Mutating a nanobody against a Strongyloididae SAM domain-containing protein

The target, a SAM domain-containing protein from Strongyloididae (possibly just one domain of it): MSRPYKINFHRPMCFWNANEVEAWLKIKKPKLALRYSGIFINNYVTGRVLVDLTEADLAEIGVNNHEERQELLVEIKKGRLTSDLDEMMKLKDI

The starting binder, a 114-residue nanobody: DVQLQESGGGLVQAGGSLRLSCAASGSDSFFFKMGWWRQAPGKEREFVARIIGGPNTKLADSVKGRFTISIDSAENTLALQMNRLKPEDTAVYYCFAREGVEYWGQGTQVTVSS

Backbone model:
Amino acid sequence: MSRPYKINFHRPMCFWNANEVEAWLKIKKPKLALRYSGIFINNYVTGRVLVDLTEADLAEIGVNNHEERQELLVEIKKGRLTSDLDEMMKLKDI
Amino acid sequence: DVQLQESGGGLVQAGGSLRLSCAASGSDSFFFKMGWWRQAPGKEREFVARIIGGPNTKLADSVKGRFTISIDSAENTLALQMNRLKPEDTAVYYCFAREGVEYWGQGTQVTVSS
Repeated sequence: MSRPYKINFHRPMCFWNANEVEAWLKIKKPKLALRYSGIFINNYVTGRVLVDLTEADLAEIGVNNHEERQELLVEIKKGRLTSDLDEMMKLKDI
Repeated sequence: DVQLQESGGGLVQAGGSLRLSCAASGSDSFFFKMGWWRQAPGKEREFVARIIGGPNTKLADSVKGRFTISIDSAENTLALQMNRLKPEDTAVYYCFAREGVEYWGQGTQVTVSS
């Protein structure tokens, strides 16, 4: 019997450490992770940083392609929305 | 709550040097981006220098070769070494830090006399 297992994403995105951010990027956008996960680690992009990253921030750390910056920003926004919805569902269960 | 406190400003002759420091209180956290902006009388606030992570630095063209930005990891303070100061460097210098939310210090006056 296979066991589906979500790696360390139980808490809101803003509380992730840098390794959890890297793992998330590898899952969501493996091609971008191959190119940029080292940059994220070296610039200490934790979840707290990730949720408020701007396109300018991405350019400053070395994501020099506009399309790739937009792709990353879309994934970040989706992850924030997922985290917000999960927290709302927890409050509703009270 | 995070607060930033600048120090090291003052009056100096042209050609002289000053070292500004910025200490953070109320946080054990690493700041993603830290830096310095300045505002001269009657002018808009302008970028001076910033550091991201540890090695990723940028300086404004007007200060390249004269100013150096660094972090003292032992004291968790941001520093701006200002050499060969000019009267045009006269301004209030503001420390800036960002983890996600942006924080600003109250500013420290630097006055360079001719």

The site comprised target residues N42, N43, R48, V49, D52, D57, E60 and I61 in helices, and Y44, V45, T46 and L53 in loops. It offered a hydrophobic patch, several acidic side chains and the basic R48. Numbering is sequential along each chain, without an antibody scheme.

All structures and binding outcomes here were computed, and none was measured. Each variant was built on and compared with the baseline, meaning the best design up to that point. Mutations are always in the binder.

1. F30L changed a CDR1 phenylalanine that lay against target Y44. Introduced into the binder, it compromised the predicted affinity. The complex could not be modelled reliably, so lost ring-to-ring contact was only a possible explanation.

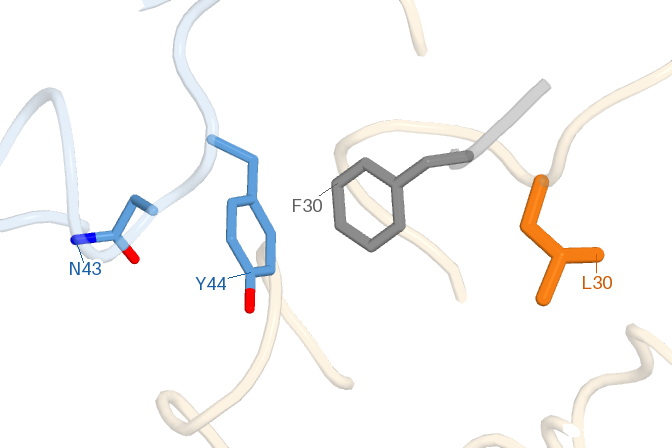
F30L near target N43 and Y44, with the old side chain gray, the new one orange and target residues blue. The close-ups each come from a single predicted structure, whose polar contacts are dashed; some don't hold up in repeat predictions, and the text doesn't count them.

2. F32N/R50N/E99F/G100R spanned all three CDRs. F32 sat on the target's V49, L53, D57 and I61, R50 paired with its E60, E99 paired with its R48, and G100 grazed its D52. Modelling suggested a far less potent binder, with no dependable pose. Removing a hydrophobic anchor along with charge pairs probably hurt, but no single mutation could be blamed.

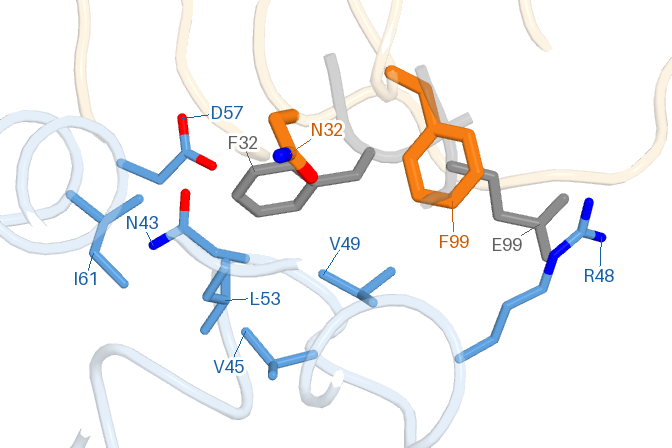
F32N and E99F with target N43, V45, R48, V49, L53, D57 and I61.

3. F30L/K33R/R50W/I52W replaced the binder's contact with Y44, the K33 salt bridges to target D57 and E60, the R50 bridge to E60, and I52, which rested on target N43, E60 and I61. The variant showed greatly reduced predicted binding, and its placement was uncertain. The tryptophans may have crowded the interface, though F30L had already been unfavorable alone.

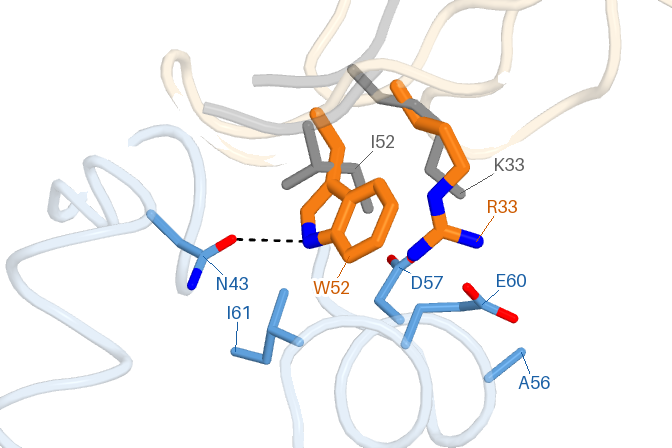
I52W and K33R with target N43, A56, D57, E60 and I61.

4. R50E reversed the charge of the CDR2 arginine that bridged to target E60. Our calculations indicated that it disfavored complex formation. No trustworthy pose emerged, but repulsion between the two glutamates was a reasonable guess.

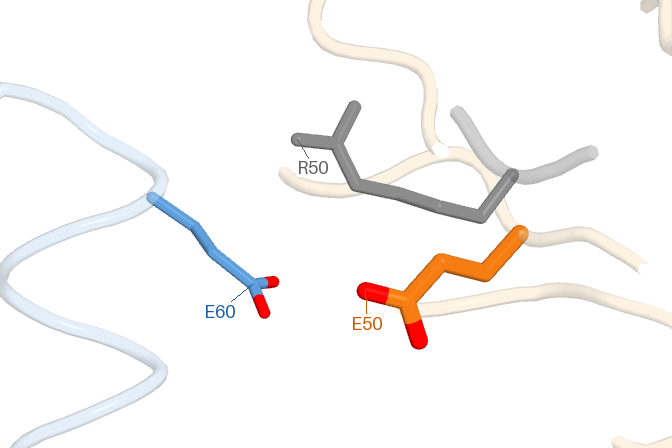
R50E beside target E60.

5. I52D put an acid in place of the CDR2 isoleucine lying on target N43, E60 and I61. The computed affinity was severely compromised, and the binding geometry was unresolved. Aspartate presumably gave up hydrophobic contact with I61 while bringing negative charge near E60.

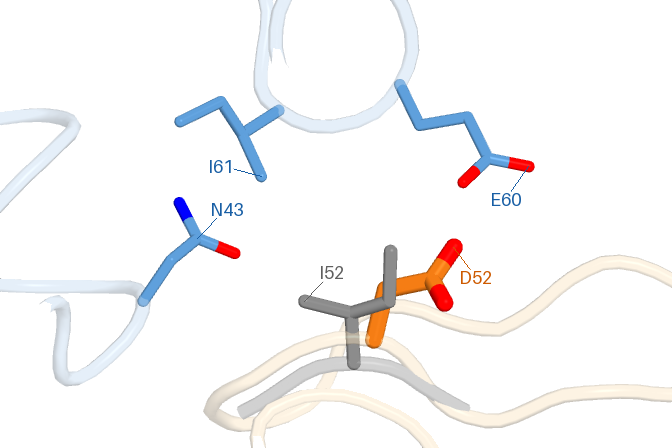
I52D with target N43, E60 and I61, the variant laid onto the earlier design's pose.

6. K33H swapped out the CDR1 lysine that reached both D57 and E60 on the target. The model suggested that this rendered the binder much less potent, and it gave no reliable pose. Histidine is shorter and mostly uncharged at neutral pH, so it probably could not replace those salt bridges.

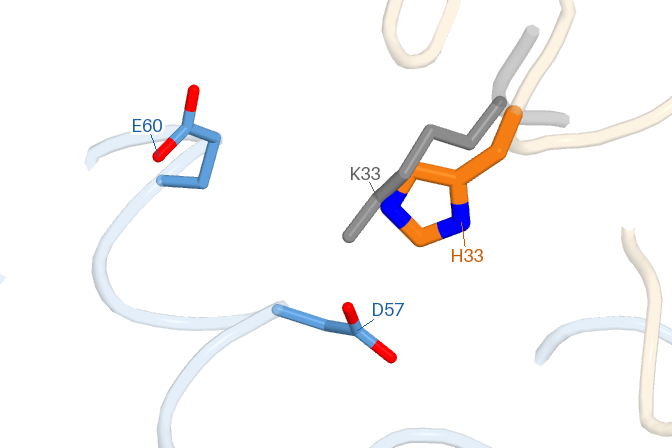
K33H beside target D57 and E60.

7. F30P/F31W/E99D/E102Q changed CDR1 and CDR3 together. F30 touched target Y44 and E99 bridged to target R48, while F31 and E102 had no consistent contact. The variant showed improved predicted binding and became the baseline.

D99 kept the R48 salt bridge, W31 brushed Y44, and neither P30 nor Q102 held a steady contact in this model. Proline may have stiffened CDR1, or losing an acid may have suited the acidic site, but no mutation was isolated. An aromatic ring at position 30 was evidently dispensable in this combination.

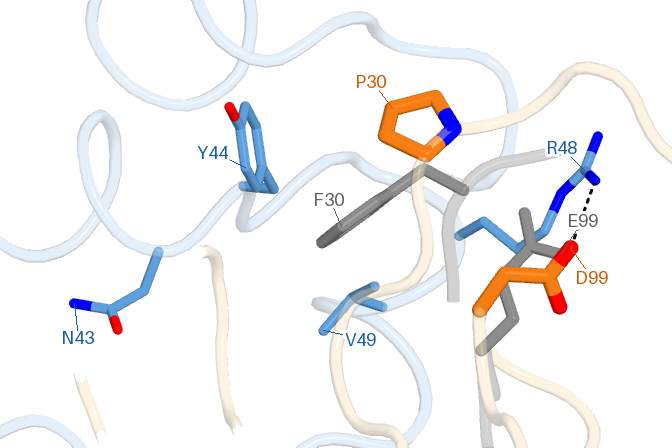
E99D and F30P with target N43, Y44, R48 and V49.

8. G53I added a branched side chain at a CDR2 glycine that lightly touched target N42, N43 and Y44. Our calculations indicated that it strongly disfavored complex formation. I53 did settle against Y44, so the extra contact perhaps came at the cost of the loop's shape or close approach.

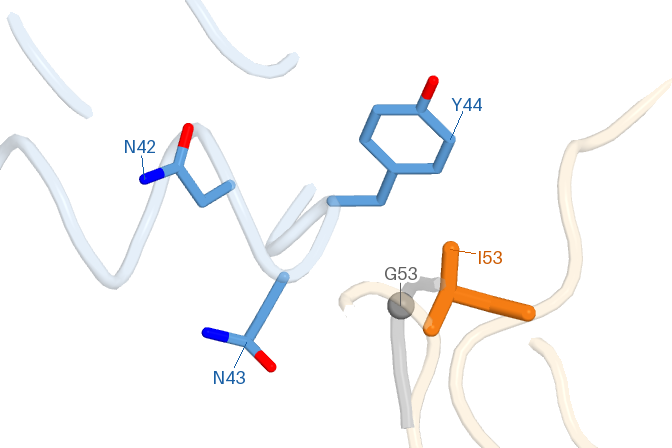
G53I with target N42, N43 and Y44.

9. G53D tried a charged residue at the same glycine, next to target N42, N43 and Y44. Predicted affinity fell sharply. D53 made only glancing contact with N43. With a greasy and an acidic side chain both faring badly, the position probably needed glycine's small size or backbone freedom.

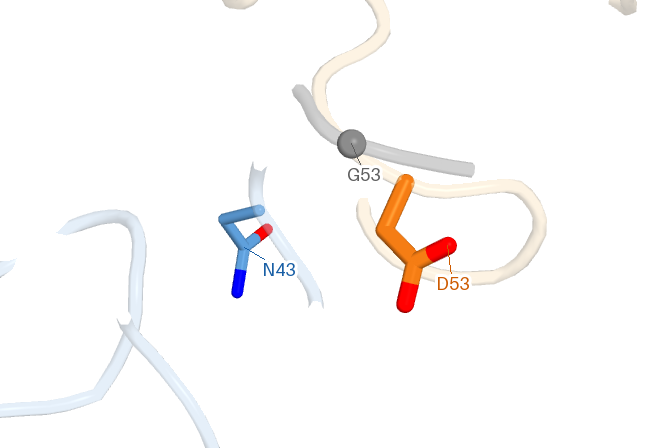
G53D beside target N43, with the old binder laid onto the new pose.

10. I52L moved the branch point of the side chain that contacted target N43, E60 and I61. It was predicted to render the binder more potent and was carried forward. L52 stayed on E60 and I61 but no longer leaned on N43. The contacts did not explain the gain, though leucine's shape may have fitted better.

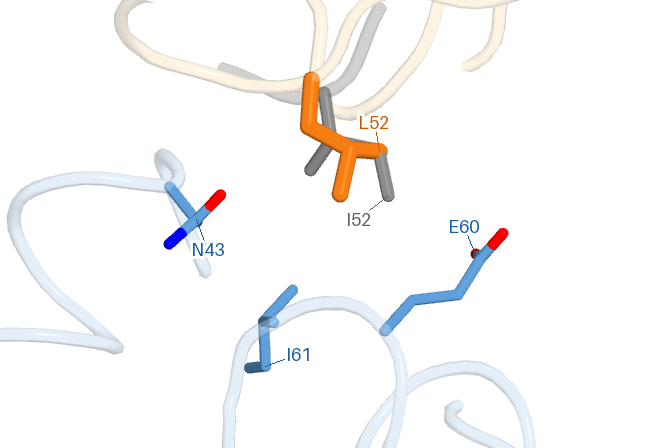
I52L with target N43, E60 and I61.

11. W31Y/L52I/G53A/N56T altered W31, which brushed target Y44, L52 on target E60 and I61, G53 beside target N42 to Y44, and N56, which hydrogen-bonded to the E60 backbone. The variant showed much weaker computed binding.

Y31 had no stable contact, I52 kept E60 and I61, A53 pressed on N43 and Y44, and T56 only skimmed E60. The binder's G54 backbone gained a hydrogen bond to N43. Undoing I52L and filling position 53 were both suspects, but their effects could not be separated.

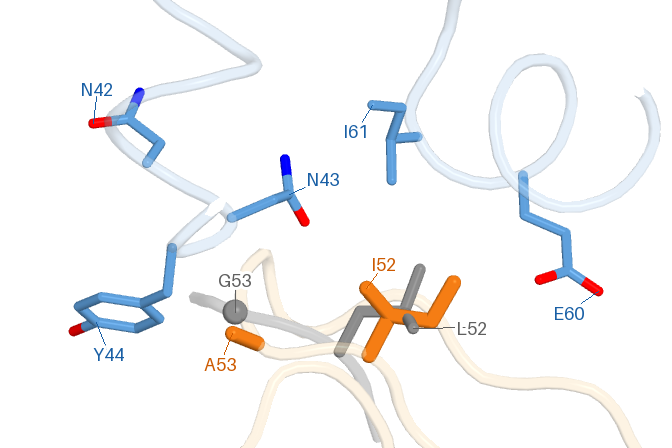
L52I and G53A with target N42, N43, Y44, E60 and I61.

12. R50Y put a neutral aromatic in place of the arginine paired with target E60. Our calculations indicated that it favored complex formation, and it joined the baseline.

Y50 lay against E60, and the binder's G54 backbone hydrogen-bonded to target N43. The K33 bridge to D57 and the N56 bond to the E60 backbone both disappeared. Position 50 thus did not need a positive charge, and the ring may have let CDR2 seat more comfortably.

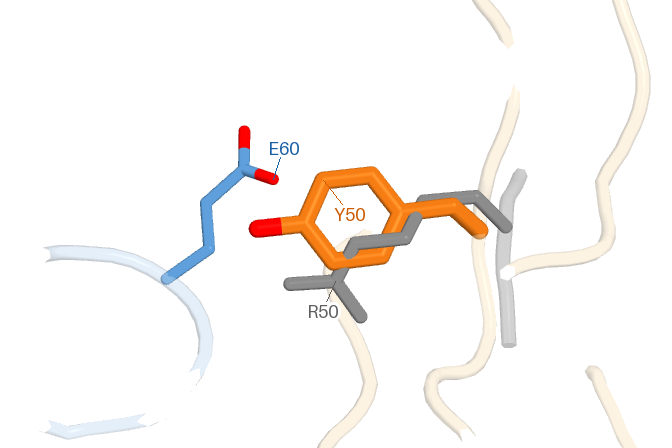
R50Y beside target E60.

13. P30T/G53N/G54R/Y103D changed P30, which by now rested on target Y44, G53 near target N42 to Y44, G54 with its backbone bond to N43, and Y103, which grazed target R48. Together they gave a badly compromised predicted affinity.

T30 and N53 both met Y44, R54 met N42, and D103 held no lasting contact. Binder K33 regained D57 and R98 bonded to the D52 backbone, but L52 came off I61. Replacing both glycines may have distorted CDR2, although the other mutations could also have contributed.

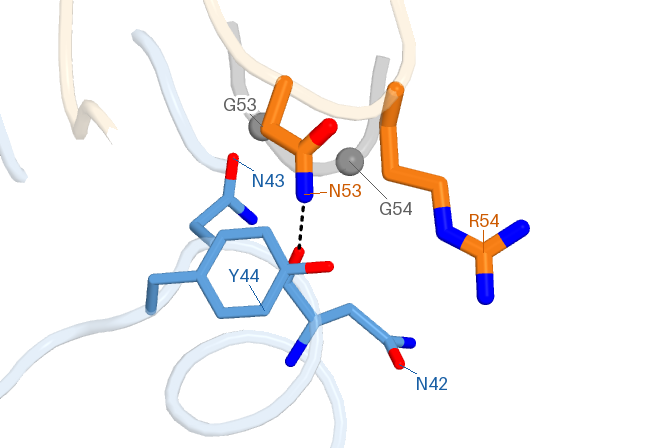
G53N and G54R with target N42, N43 and Y44.

14. Y50D replaced the tyrosine resting on target E60 with a short acid. The resulting binder was expected to be far less potent. D50 sat close to the like-charged E60, and added salt bridges from binder K33 to D57 and K58 to E60 did not compensate. As with R50E, repulsion was the likely problem.

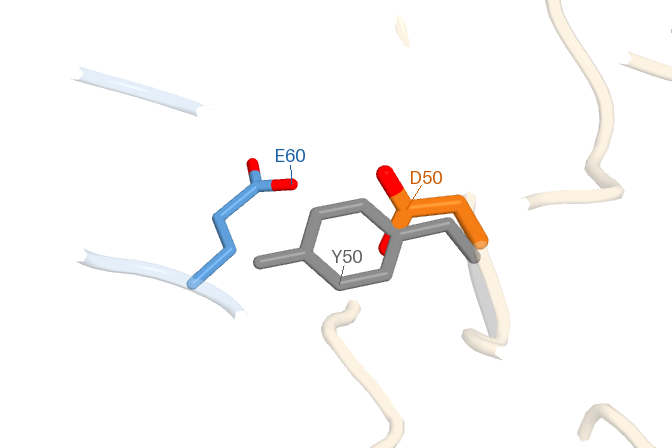
Y50D beside target E60.

15. R98Q neutralized the CDR3 arginine that formed a salt bridge with target D57. The variant showed greatly reduced binding in the predictions. Q98 found no steady partner, although binder K33 picked up D57 and Y50 hydrogen-bonded to E60. This suggested that the lysine could not stand in for R98.

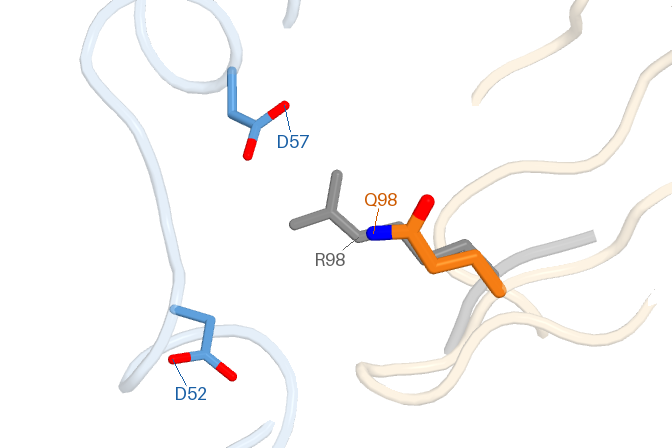
R98Q with target D52 and D57.

16. P30V exchanged the CDR1 proline lying on target Y44 for a residue of similar size. Our calculations indicated that it heavily disfavored complex formation. V30 still touched Y44, so the contacts offered no explanation. Proline's restraint on the backbone may have mattered more than the contact itself.

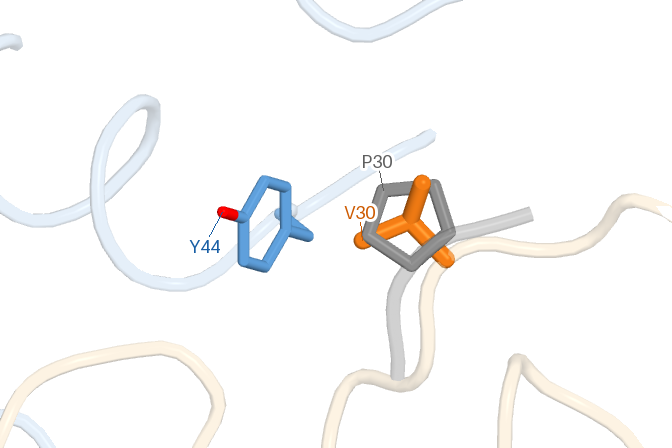
P30V beside target Y44.

17. D99L replaced the CDR3 aspartate paired with target R48 by a hydrophobic residue. Introduced into the binder, it lowered the predicted affinity a great deal. L99 lay against R48 without a salt bridge, and the binder's G54 lost its bond to N43. The charge pair probably helped to hold the whole binder in position.

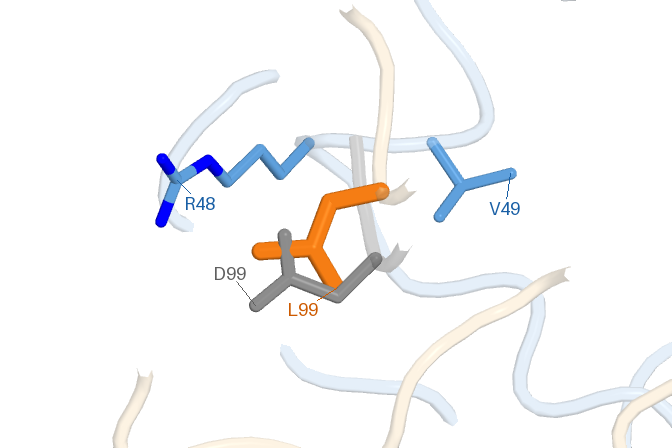
D99L with target R48 and V49.

The best design overall came from variant 12 and carried F30P/F31W/R50Y/I52L/E99D/E102Q. Its predicted binding was far better than the starting nanobody's, and its interface was modelled with confidence.

Its sequence: DVQLQESGGGLVQAGGSLRLSCAASGSDSPWFKMGWWRQAPGKEREFVAYILGGPNTKLADSVKGRFTISIDSAENTLALQMNRLKPEDTAVYYCFARDGVQYWGQGTQVTVSS

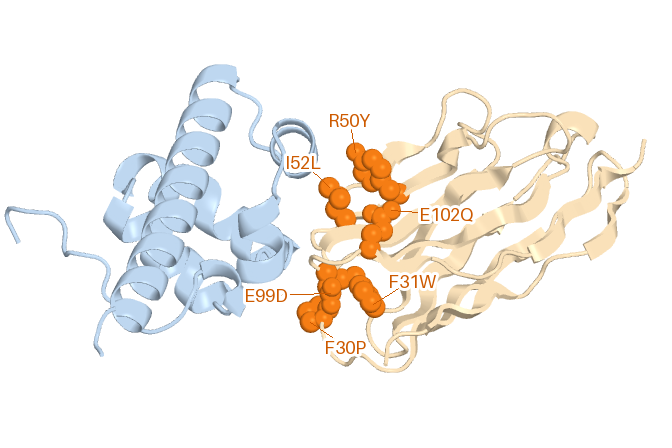
The whole final complex, with the target pale blue, the binder pale orange and side chains that differ from the start as orange spheres.

For this target, the predictions favored a hydrophobic center flanked by matched charges. Binder F32 covered target N43, V45, V49, L53, D57 and I61, which argued for keeping a large hydrophobic residue there, although it was never mutated alone. The charge pairs called for lysine at binder position 33 facing E60, arginine at 98 facing D57, and an acid at 99 facing R48.

Around target E60 and I61, the models preferred tyrosine at binder position 50 and leucine at 52. Along target N42 to Y44, they favored proline at 30 and glycine at 53, with the G54 backbone bonding to N43.

The changes to avoid were acids at 50 or 52, side chains at 53, valine in place of P30, and loss of the charge at 33, 98 or 99. Extra contacts were a poor guide, since several variants gained salt bridges or hydrogen bonds and were still predicted to bind much more weakly.